Changing a minibinder against a bacterial thioesterase domain-containing protein

Target sequence: MNGRVAAPKSTRHLQELERILRGEAPPPPIAKLLGLLLTSVETGRVVVELDASARHANPMGTLHGGVICDLADLAMGASMATTLEDEESFTTLDLTTKFLKPIWNARLRATGRVVKRTRTLGLIECDVEDEKGSLVAKVFSSCMVLRGDEARGR

Starting binder sequence: YDFDYNLDVLEQLINLLEDMLKDPDFNPEIAREYVKVIKANIEVLQRKFGEMTEAQKRAFRRIKAKGERVVKKGERLIVEAERRSGN

In silico complex, binder last:
Amino acid sequence: MNGRVAAPKSTRHLQELERILRGEAPPPPIAKLLGLLLTSVETGRVVVELDASARHANPMGTLHGGVICDLADLAMGASMATTLEDEESFTTLDLTTKFLKPIWNARLRATGRVVKRTRTLGLIECDVEDEKGSLVAKVFSSCMVLRGDEARGR
Amino acid sequence: YDFDYNLDVLEQLINLLEDMLKDPDFNPEIAREYVKVIKANIEVLQRKFGEMTEAQKRAFRRIKAKGERVVKKGERLIVEAERRSGN
């Protein structure tokens, strides 16, 4: 089983994610605000964790679906980023979430995985699970790869 | 560099690994990634130790001590789990 994971390419995208993972660079502000933790980075697969507990949120009823979407979007976007060459960027075209159970207090793990990457498109899935491995949400996204002037500054 | 944030993140990572190891069916590949991430975060914070306040140094020593215990346990349990699945 070891050696089946592609060796990480030393791209600017992968390097920045690795610096975030080890606490050397700050995460995106939204991740810091919501308490989203990057816990694993590989080419095509990124894991983000969230402790959805009373310590992080006021008791407002169930955890809002928007927080779950933010968690999944970060994992999916980061997983897409790991497939980019230095000169490439991407933009999300869609994100479709199926919520499968309500959450009040749970540790959530979002596994973003690039299912298919073509020259111009990425198809990404994300499973959001609780600490027992039960599926809380299933998320799908497509992304467009940007090059040249459209990728500049991204 | 936000020391309080990164100390909190390190503590959260340690707690996540500790909780994962309580499940006898934990995924050893995932646990191994957590071990790597915890060690890397300790290393970065250790290099910056001299820049910490005294309160931050006390917190780091406490968190690091727990992290080292949880990592040592995790490394043992990971090896055992891999041997049990070993074909």

All structures and binding effects here are model predictions, so experiments might show something different.

1. Q: Is the variant with E33M and V37I predicted to be affinity-enhancing, affinity-reducing or neutral? A: Affinity-reducing. Both positions lie in the binder's second helix. E33 only grazes target T39 and S40, whereas M33 rests against S40. I37 keeps the valine's contact with target L21 and reaches T39 too. These added contacts do not explain the loss, and neither change can be blamed individually. The starting binder remains the working design.

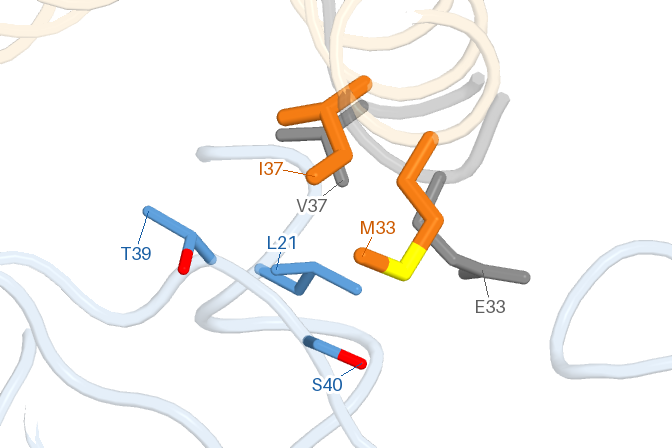
V37I and E33M near target L21, T39 and S40, with old side chains gray, new ones orange and target residues blue. These views use one predicted model apiece and draw its polar contacts as dashes; a bond that most other predictions lack is treated as absent in the text.

2. Q: Which label fits the predicted effect of V44D: beneficial, detrimental or neutral? A: Strongly detrimental. V44, in the second helix, lies against target R22 and E24, and with aspartate the binder cannot be placed reliably. The change probably trades useful nonpolar contact for a negative charge too near E24. Valine stays.

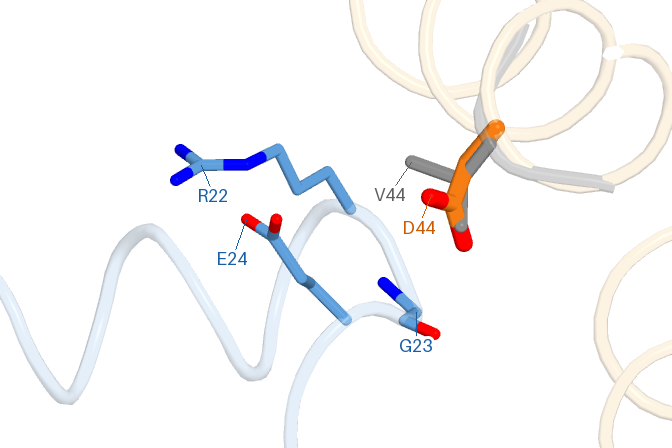
V44D overlaid on the earlier design's pose, beside target R22, G23 and E24.

3. Q: Do F26R and N41R together reduce predicted affinity? A: No, they raise it. Binder position 26, in a loop, makes no consistent contact with either side chain. In the second helix, N41 hydrogen-bonds to the target backbone at L21 and G23, while R41 bonds at I20 and L21; both lean against R22. Binder E33 gains contact with target S40 and a salt bridge to R109, and binder A40 loses its hold on R22. Arginine's long reach and hydrogen-bond donors plausibly suit these backbone carbonyls, though the two changes are not separated. Both enter the working design.

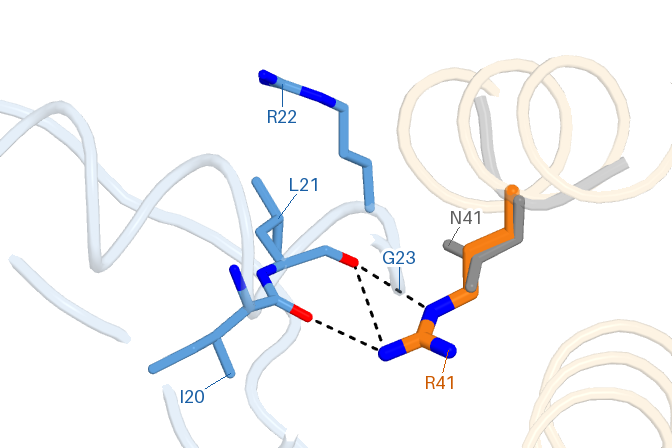
N41R beside target I20, L21, R22 and G23.

4. Q: Is the L13Q variant expected to bind more strongly than the working design? A: No, far more weakly. L13, in the first helix, meets target L37, and the glutamine variant has no dependable binding position. A polar amide is probably a poor partner for this greasy patch. Leucine is kept.

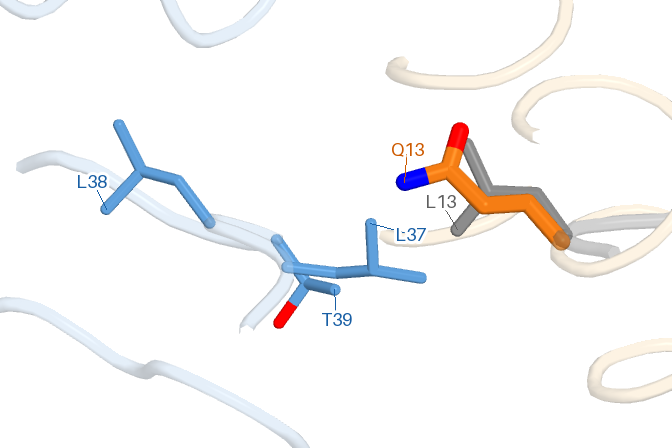
L13Q overlaid on the earlier design's pose, near target L37, L38 and T39.

5. Q: How does R41Y change predicted affinity? A: It probably lowers it sharply. R41 bonds to the target backbone at I20 and L21, but with tyrosine the complex becomes uncertain. A rigid ring with one hydroxyl seems unable to stand in for a flexible arm with several donors. R41 stays.

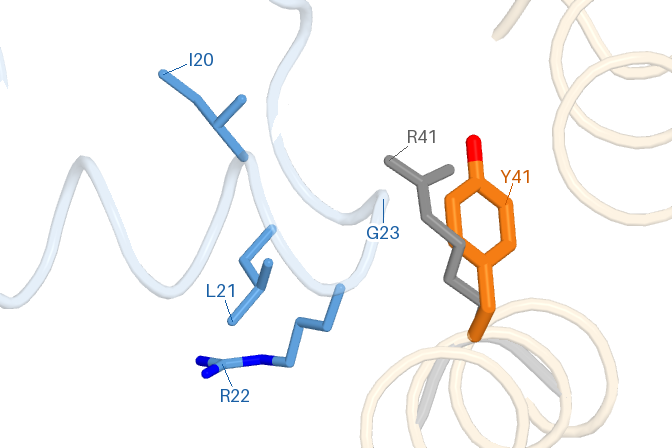
R41Y overlaid on the earlier design's pose, beside target I20 through G23.

6. Q: Does the prediction class V37A as affinity-enhancing, affinity-reducing or neutral? A: Strongly affinity-reducing. Binder V37 sits against target L21, and shrinking it leaves no trustworthy model of the complex. Alanine is likely too short to preserve that hydrophobic contact. The change is dropped.

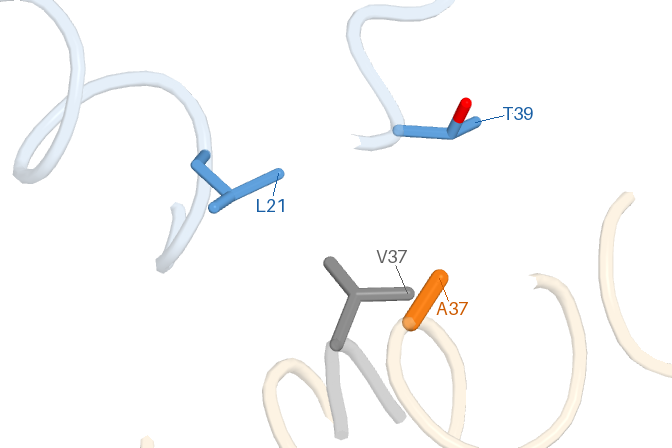
V37A near target L21 and T39.

7. Q: Is the pair E33Y and R41I predicted to be beneficial, detrimental or neutral? A: Strongly detrimental. In the working design, E33 touches target S40 and forms salt bridges with R45 and R109, while R41 bonds to the target backbone. The variant finds no reliable placement. Tyrosine lacks the charge for those bridges, and an isoleucine side chain cannot hydrogen-bond, so either could contribute. Neither is kept.

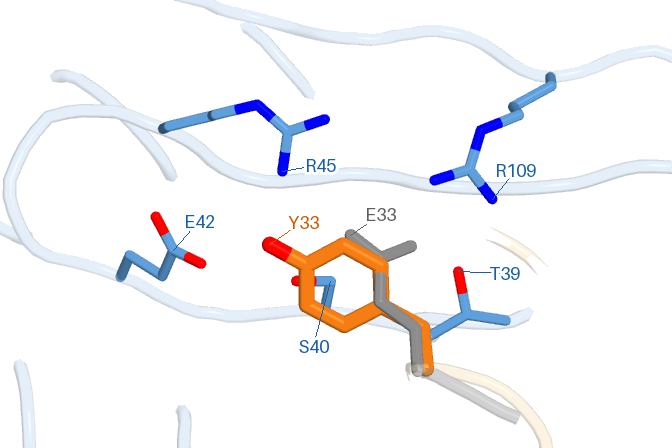
E33Y overlaid on the earlier design's pose, near target T39, S40, E42, R45 and R109.

8. Q: Do Y34W and V44P together reduce predicted affinity? A: Yes, greatly. Y34, in the second helix, lies against target T39 and E49 and hydrogen-bonds to E49, while V44 meets R22 and E24. The variant's position on the target is unresolved. Tryptophan adds bulk and removes the hydroxyl, and proline tends to break helices, but their shares of the loss are unknown. Both are discarded.

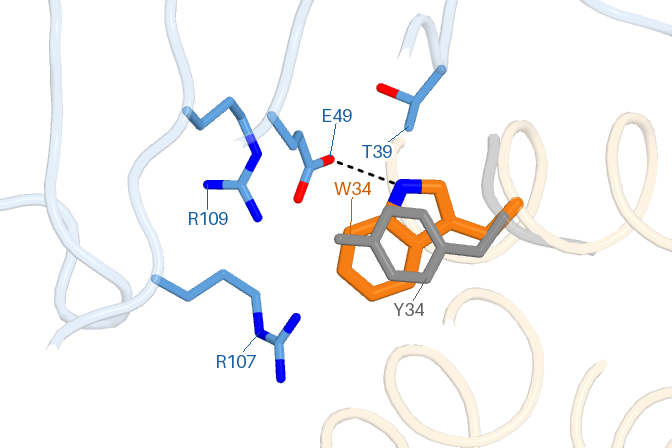
Y34W near target T39, E49, R107 and R109.

9. Q: Is the R41E variant a stronger predicted binder than the working design? A: No, much weaker. No dependable complex emerges. Glutamate cannot donate the hydrogen bonds that R41 gives to target I20 and L21, and its negative charge probably sits badly among backbone carbonyls. Arginine is retained.

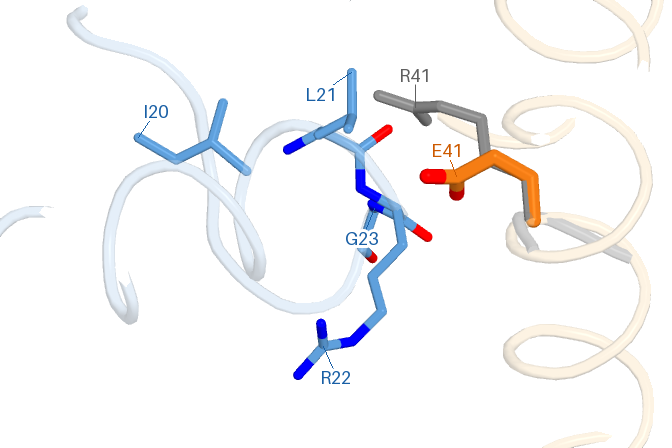
R41E overlaid on the earlier design's pose, beside target I20 through G23.

10. Q: How do Y1E and V44N together change predicted affinity? A: They probably lower it sharply. Y1, in the binder's opening loop, hydrogen-bonds to the backbone of target G23, whereas E1 makes no lasting contact. N44 bonds to that backbone but gives up the valine's contacts with R22 and E24. Binder A40 settles against target R22, and binder E33 loses both salt bridges. The new contacts apparently fail to compensate, though neither change is isolated. The working design stands.

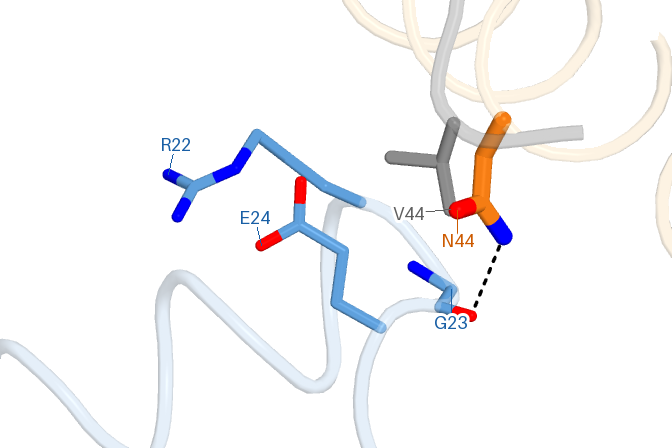
V44N beside target R22, G23 and E24.

11. Q: Is A40T predicted to be affinity-enhancing, affinity-reducing or neutral? A: Affinity-reducing. A40, in the second helix, only brushes target R22, while threonine makes fuller contact. That gain does not explain the result; threonine's lower preference for helices is one possible cause. Alanine stays.

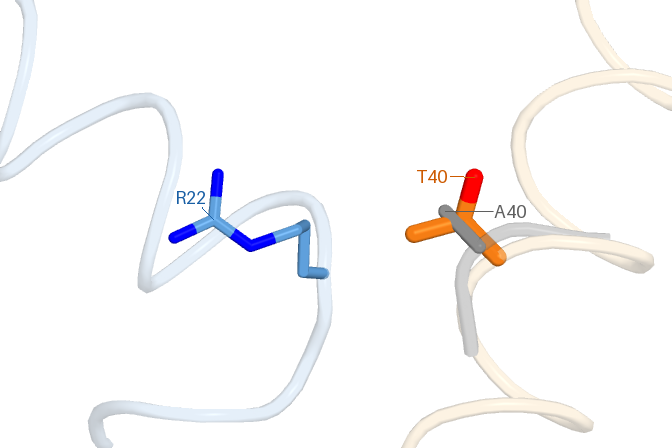
A40T beside target R22.

12. Q: Which label fits the predicted effect of I30Q: beneficial, detrimental or neutral? A: Beneficial. At this second-helix position, both isoleucine and glutamine rest against target R109, so the contacts offer no clear explanation. A polar side chain may simply suit the charged surroundings better. Q30 joins the working design.

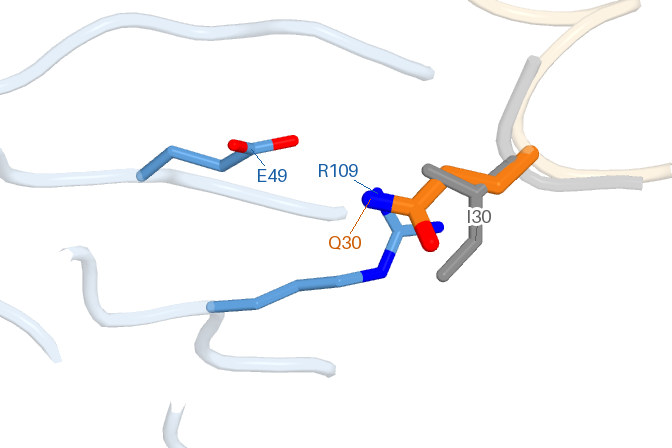
I30Q near target E49 and R109.

13. Q: Does E33Q reduce predicted affinity? A: No, it leaves it about the same. Both side chains touch and hydrogen-bond to target S40. Glutamine loses the salt bridges to target R45 and R109, but also removes a negative charge near target E42. These effects may offset each other, and the charge appears dispensable. E33 is kept.

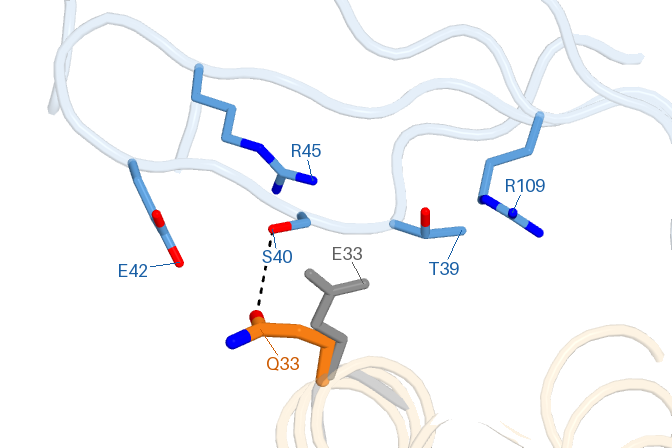
E33Q near target T39, S40, E42, R45 and R109.

14. Q: Is the Q30M variant expected to bind more strongly than the working design? A: No, far more weakly. Methionine still meets target R109, but binder E33 loses its contact with target S40 and both salt bridges. Given step 13, those bridges alone are unlikely to explain the drop. Like isoleucine, methionine may be too nonpolar for this spot. Glutamine remains.

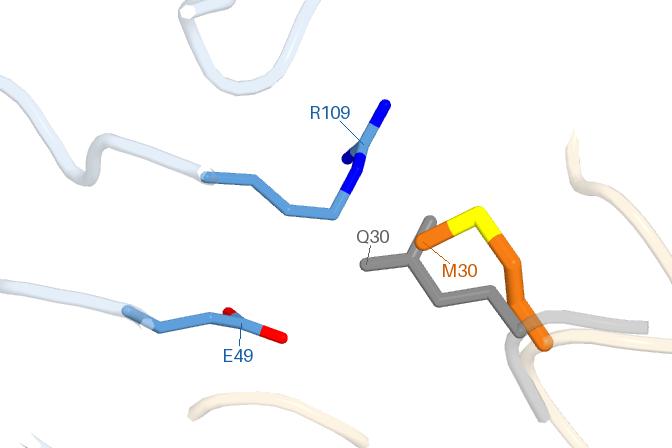
Q30M near target E49 and R109.

15. Q: How does Q30R change predicted affinity? A: It probably leaves it about unchanged. R30 keeps the contact with target R109 but brings a like charge close to it, while binder D19 regains the salt bridge to target R107 seen at the start. The two may balance, and the result fits a preference for polar side chains at position 30. Q30 stays.

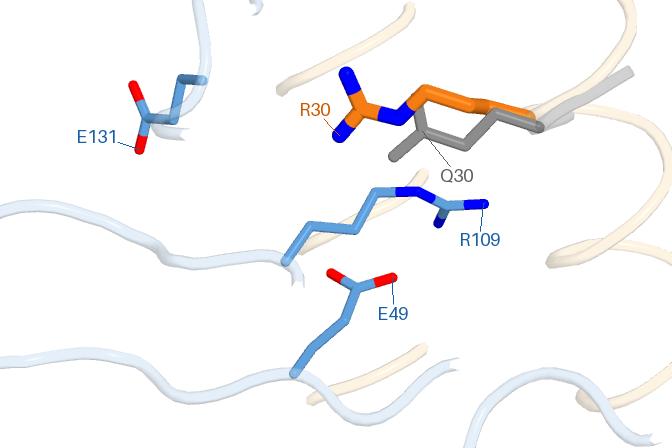
Q30R near target E49, R109 and E131.

16. Q: Is the variant with Y1Q and R41D predicted to be affinity-enhancing, affinity-reducing or neutral? A: Strongly affinity-reducing. Y1 touches target G23 and bonds to its backbone, and R41 bonds at I20 and L21. With both replaced, the binder cannot be located reliably. Aspartate probably shares glutamate's drawbacks from step 9, although Y1Q may contribute. Neither is carried forward.

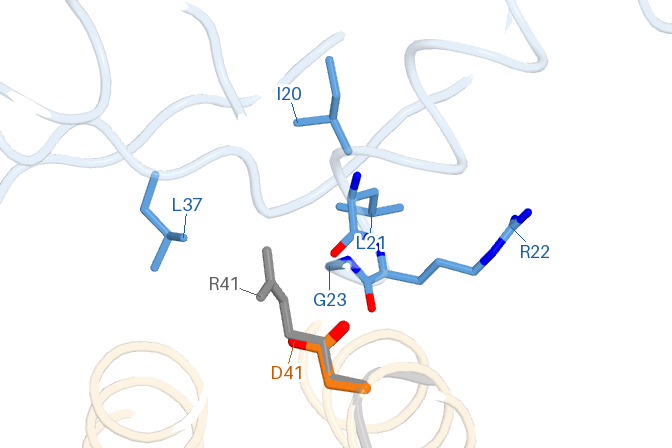
R41D overlaid on the earlier design's pose, near target I20 through G23 and L37.

17. Q: Is R47Y predicted to be beneficial, detrimental or neutral? A: Detrimental. R47, in the second helix, forms a salt bridge with target E24 despite lying near the positive R22. Tyrosine holds no consistent contact. Binder E33 also slips from target S40, and binder V44 from target R22. The bridge may help seat this helix, and R47 is retained.

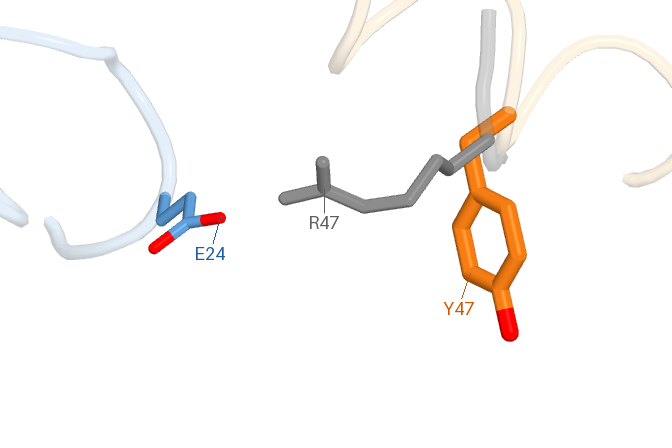
R47Y near target E24.

18. Q: Does L16R reduce predicted affinity? A: No, it raises it. L16, in the first helix, lies against target R107. Arginine preserves that contact and adds a salt bridge to target D51, which probably outweighs having a like charge near R107. Binder Q30 gains a hydrogen bond to target E49, and binder E33 now sits near target E49 instead of E42. R16 enters the working design.

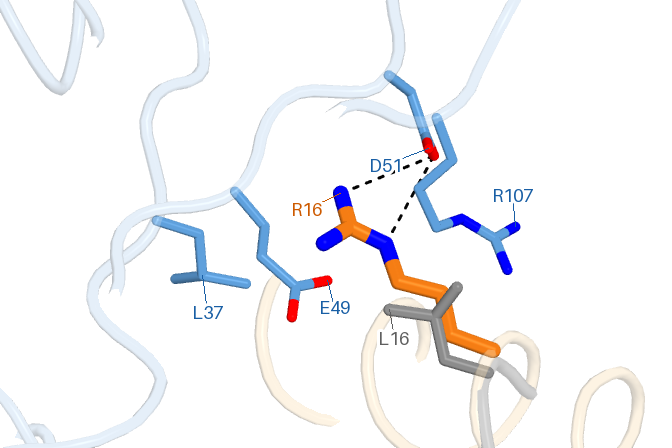
L16R near target L37, E49, D51 and R107.

The best design overall carries L16R, F26R, I30Q and N41R. It is predicted to bind far better than the starting binder, and its interface is modelled with confidence.

Final binder sequence: YDFDYNLDVLEQLINRLEDMLKDPDRNPEQAREYVKVIKARIEVLQRKFGEMTEAQKRAFRRIKAKGERVVKKGERLIVEAERRSGN

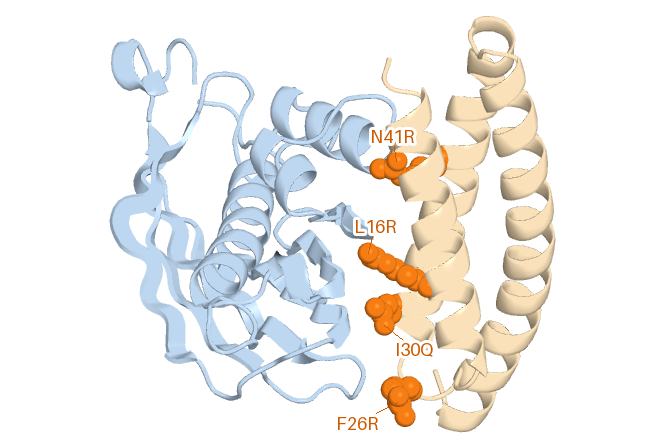
The final complex, with the target pale blue, the binder pale orange and side chains that differ from the start as orange spheres.

For this target, the predictions favor a hydrophobic center with polar and charged residues around it. Binder V9 and L13 cover target L37, V37 meets L21 and T39, and V44 lies against R22 and E24. Nonpolar side chains of this size are favored: glutamine at 13, alanine at 37 and aspartate at 44 each bring a large predicted loss.

Binder position 41 appears to need a hydrogen-bond donor that reaches the target backbone around I20 and L21, as arginine does. Arginine is also favored at 16, pairing with target D51, and at 47, pairing with E24. Position 30, beside target R109, does better with glutamine or arginine than with isoleucine or methionine. Position 33, at target S40, accepts glutamate or glutamine.

Binder Y34 bonds to target E49 and Y1 to the G23 backbone, but each is changed only in combination, so its own importance is uncertain. Binder D2 pairs with target K32, Y5 rests against P27 and K32, and D19 pairs with R107; these positions are never varied.

The predictions argue against tyrosine or an acidic residue at binder position 41, methionine at 30 and tyrosine at 47. They also caution against adding bulk merely to touch more of the target, since A40T and the E33M and V37I pair both add contact yet lower predicted affinity.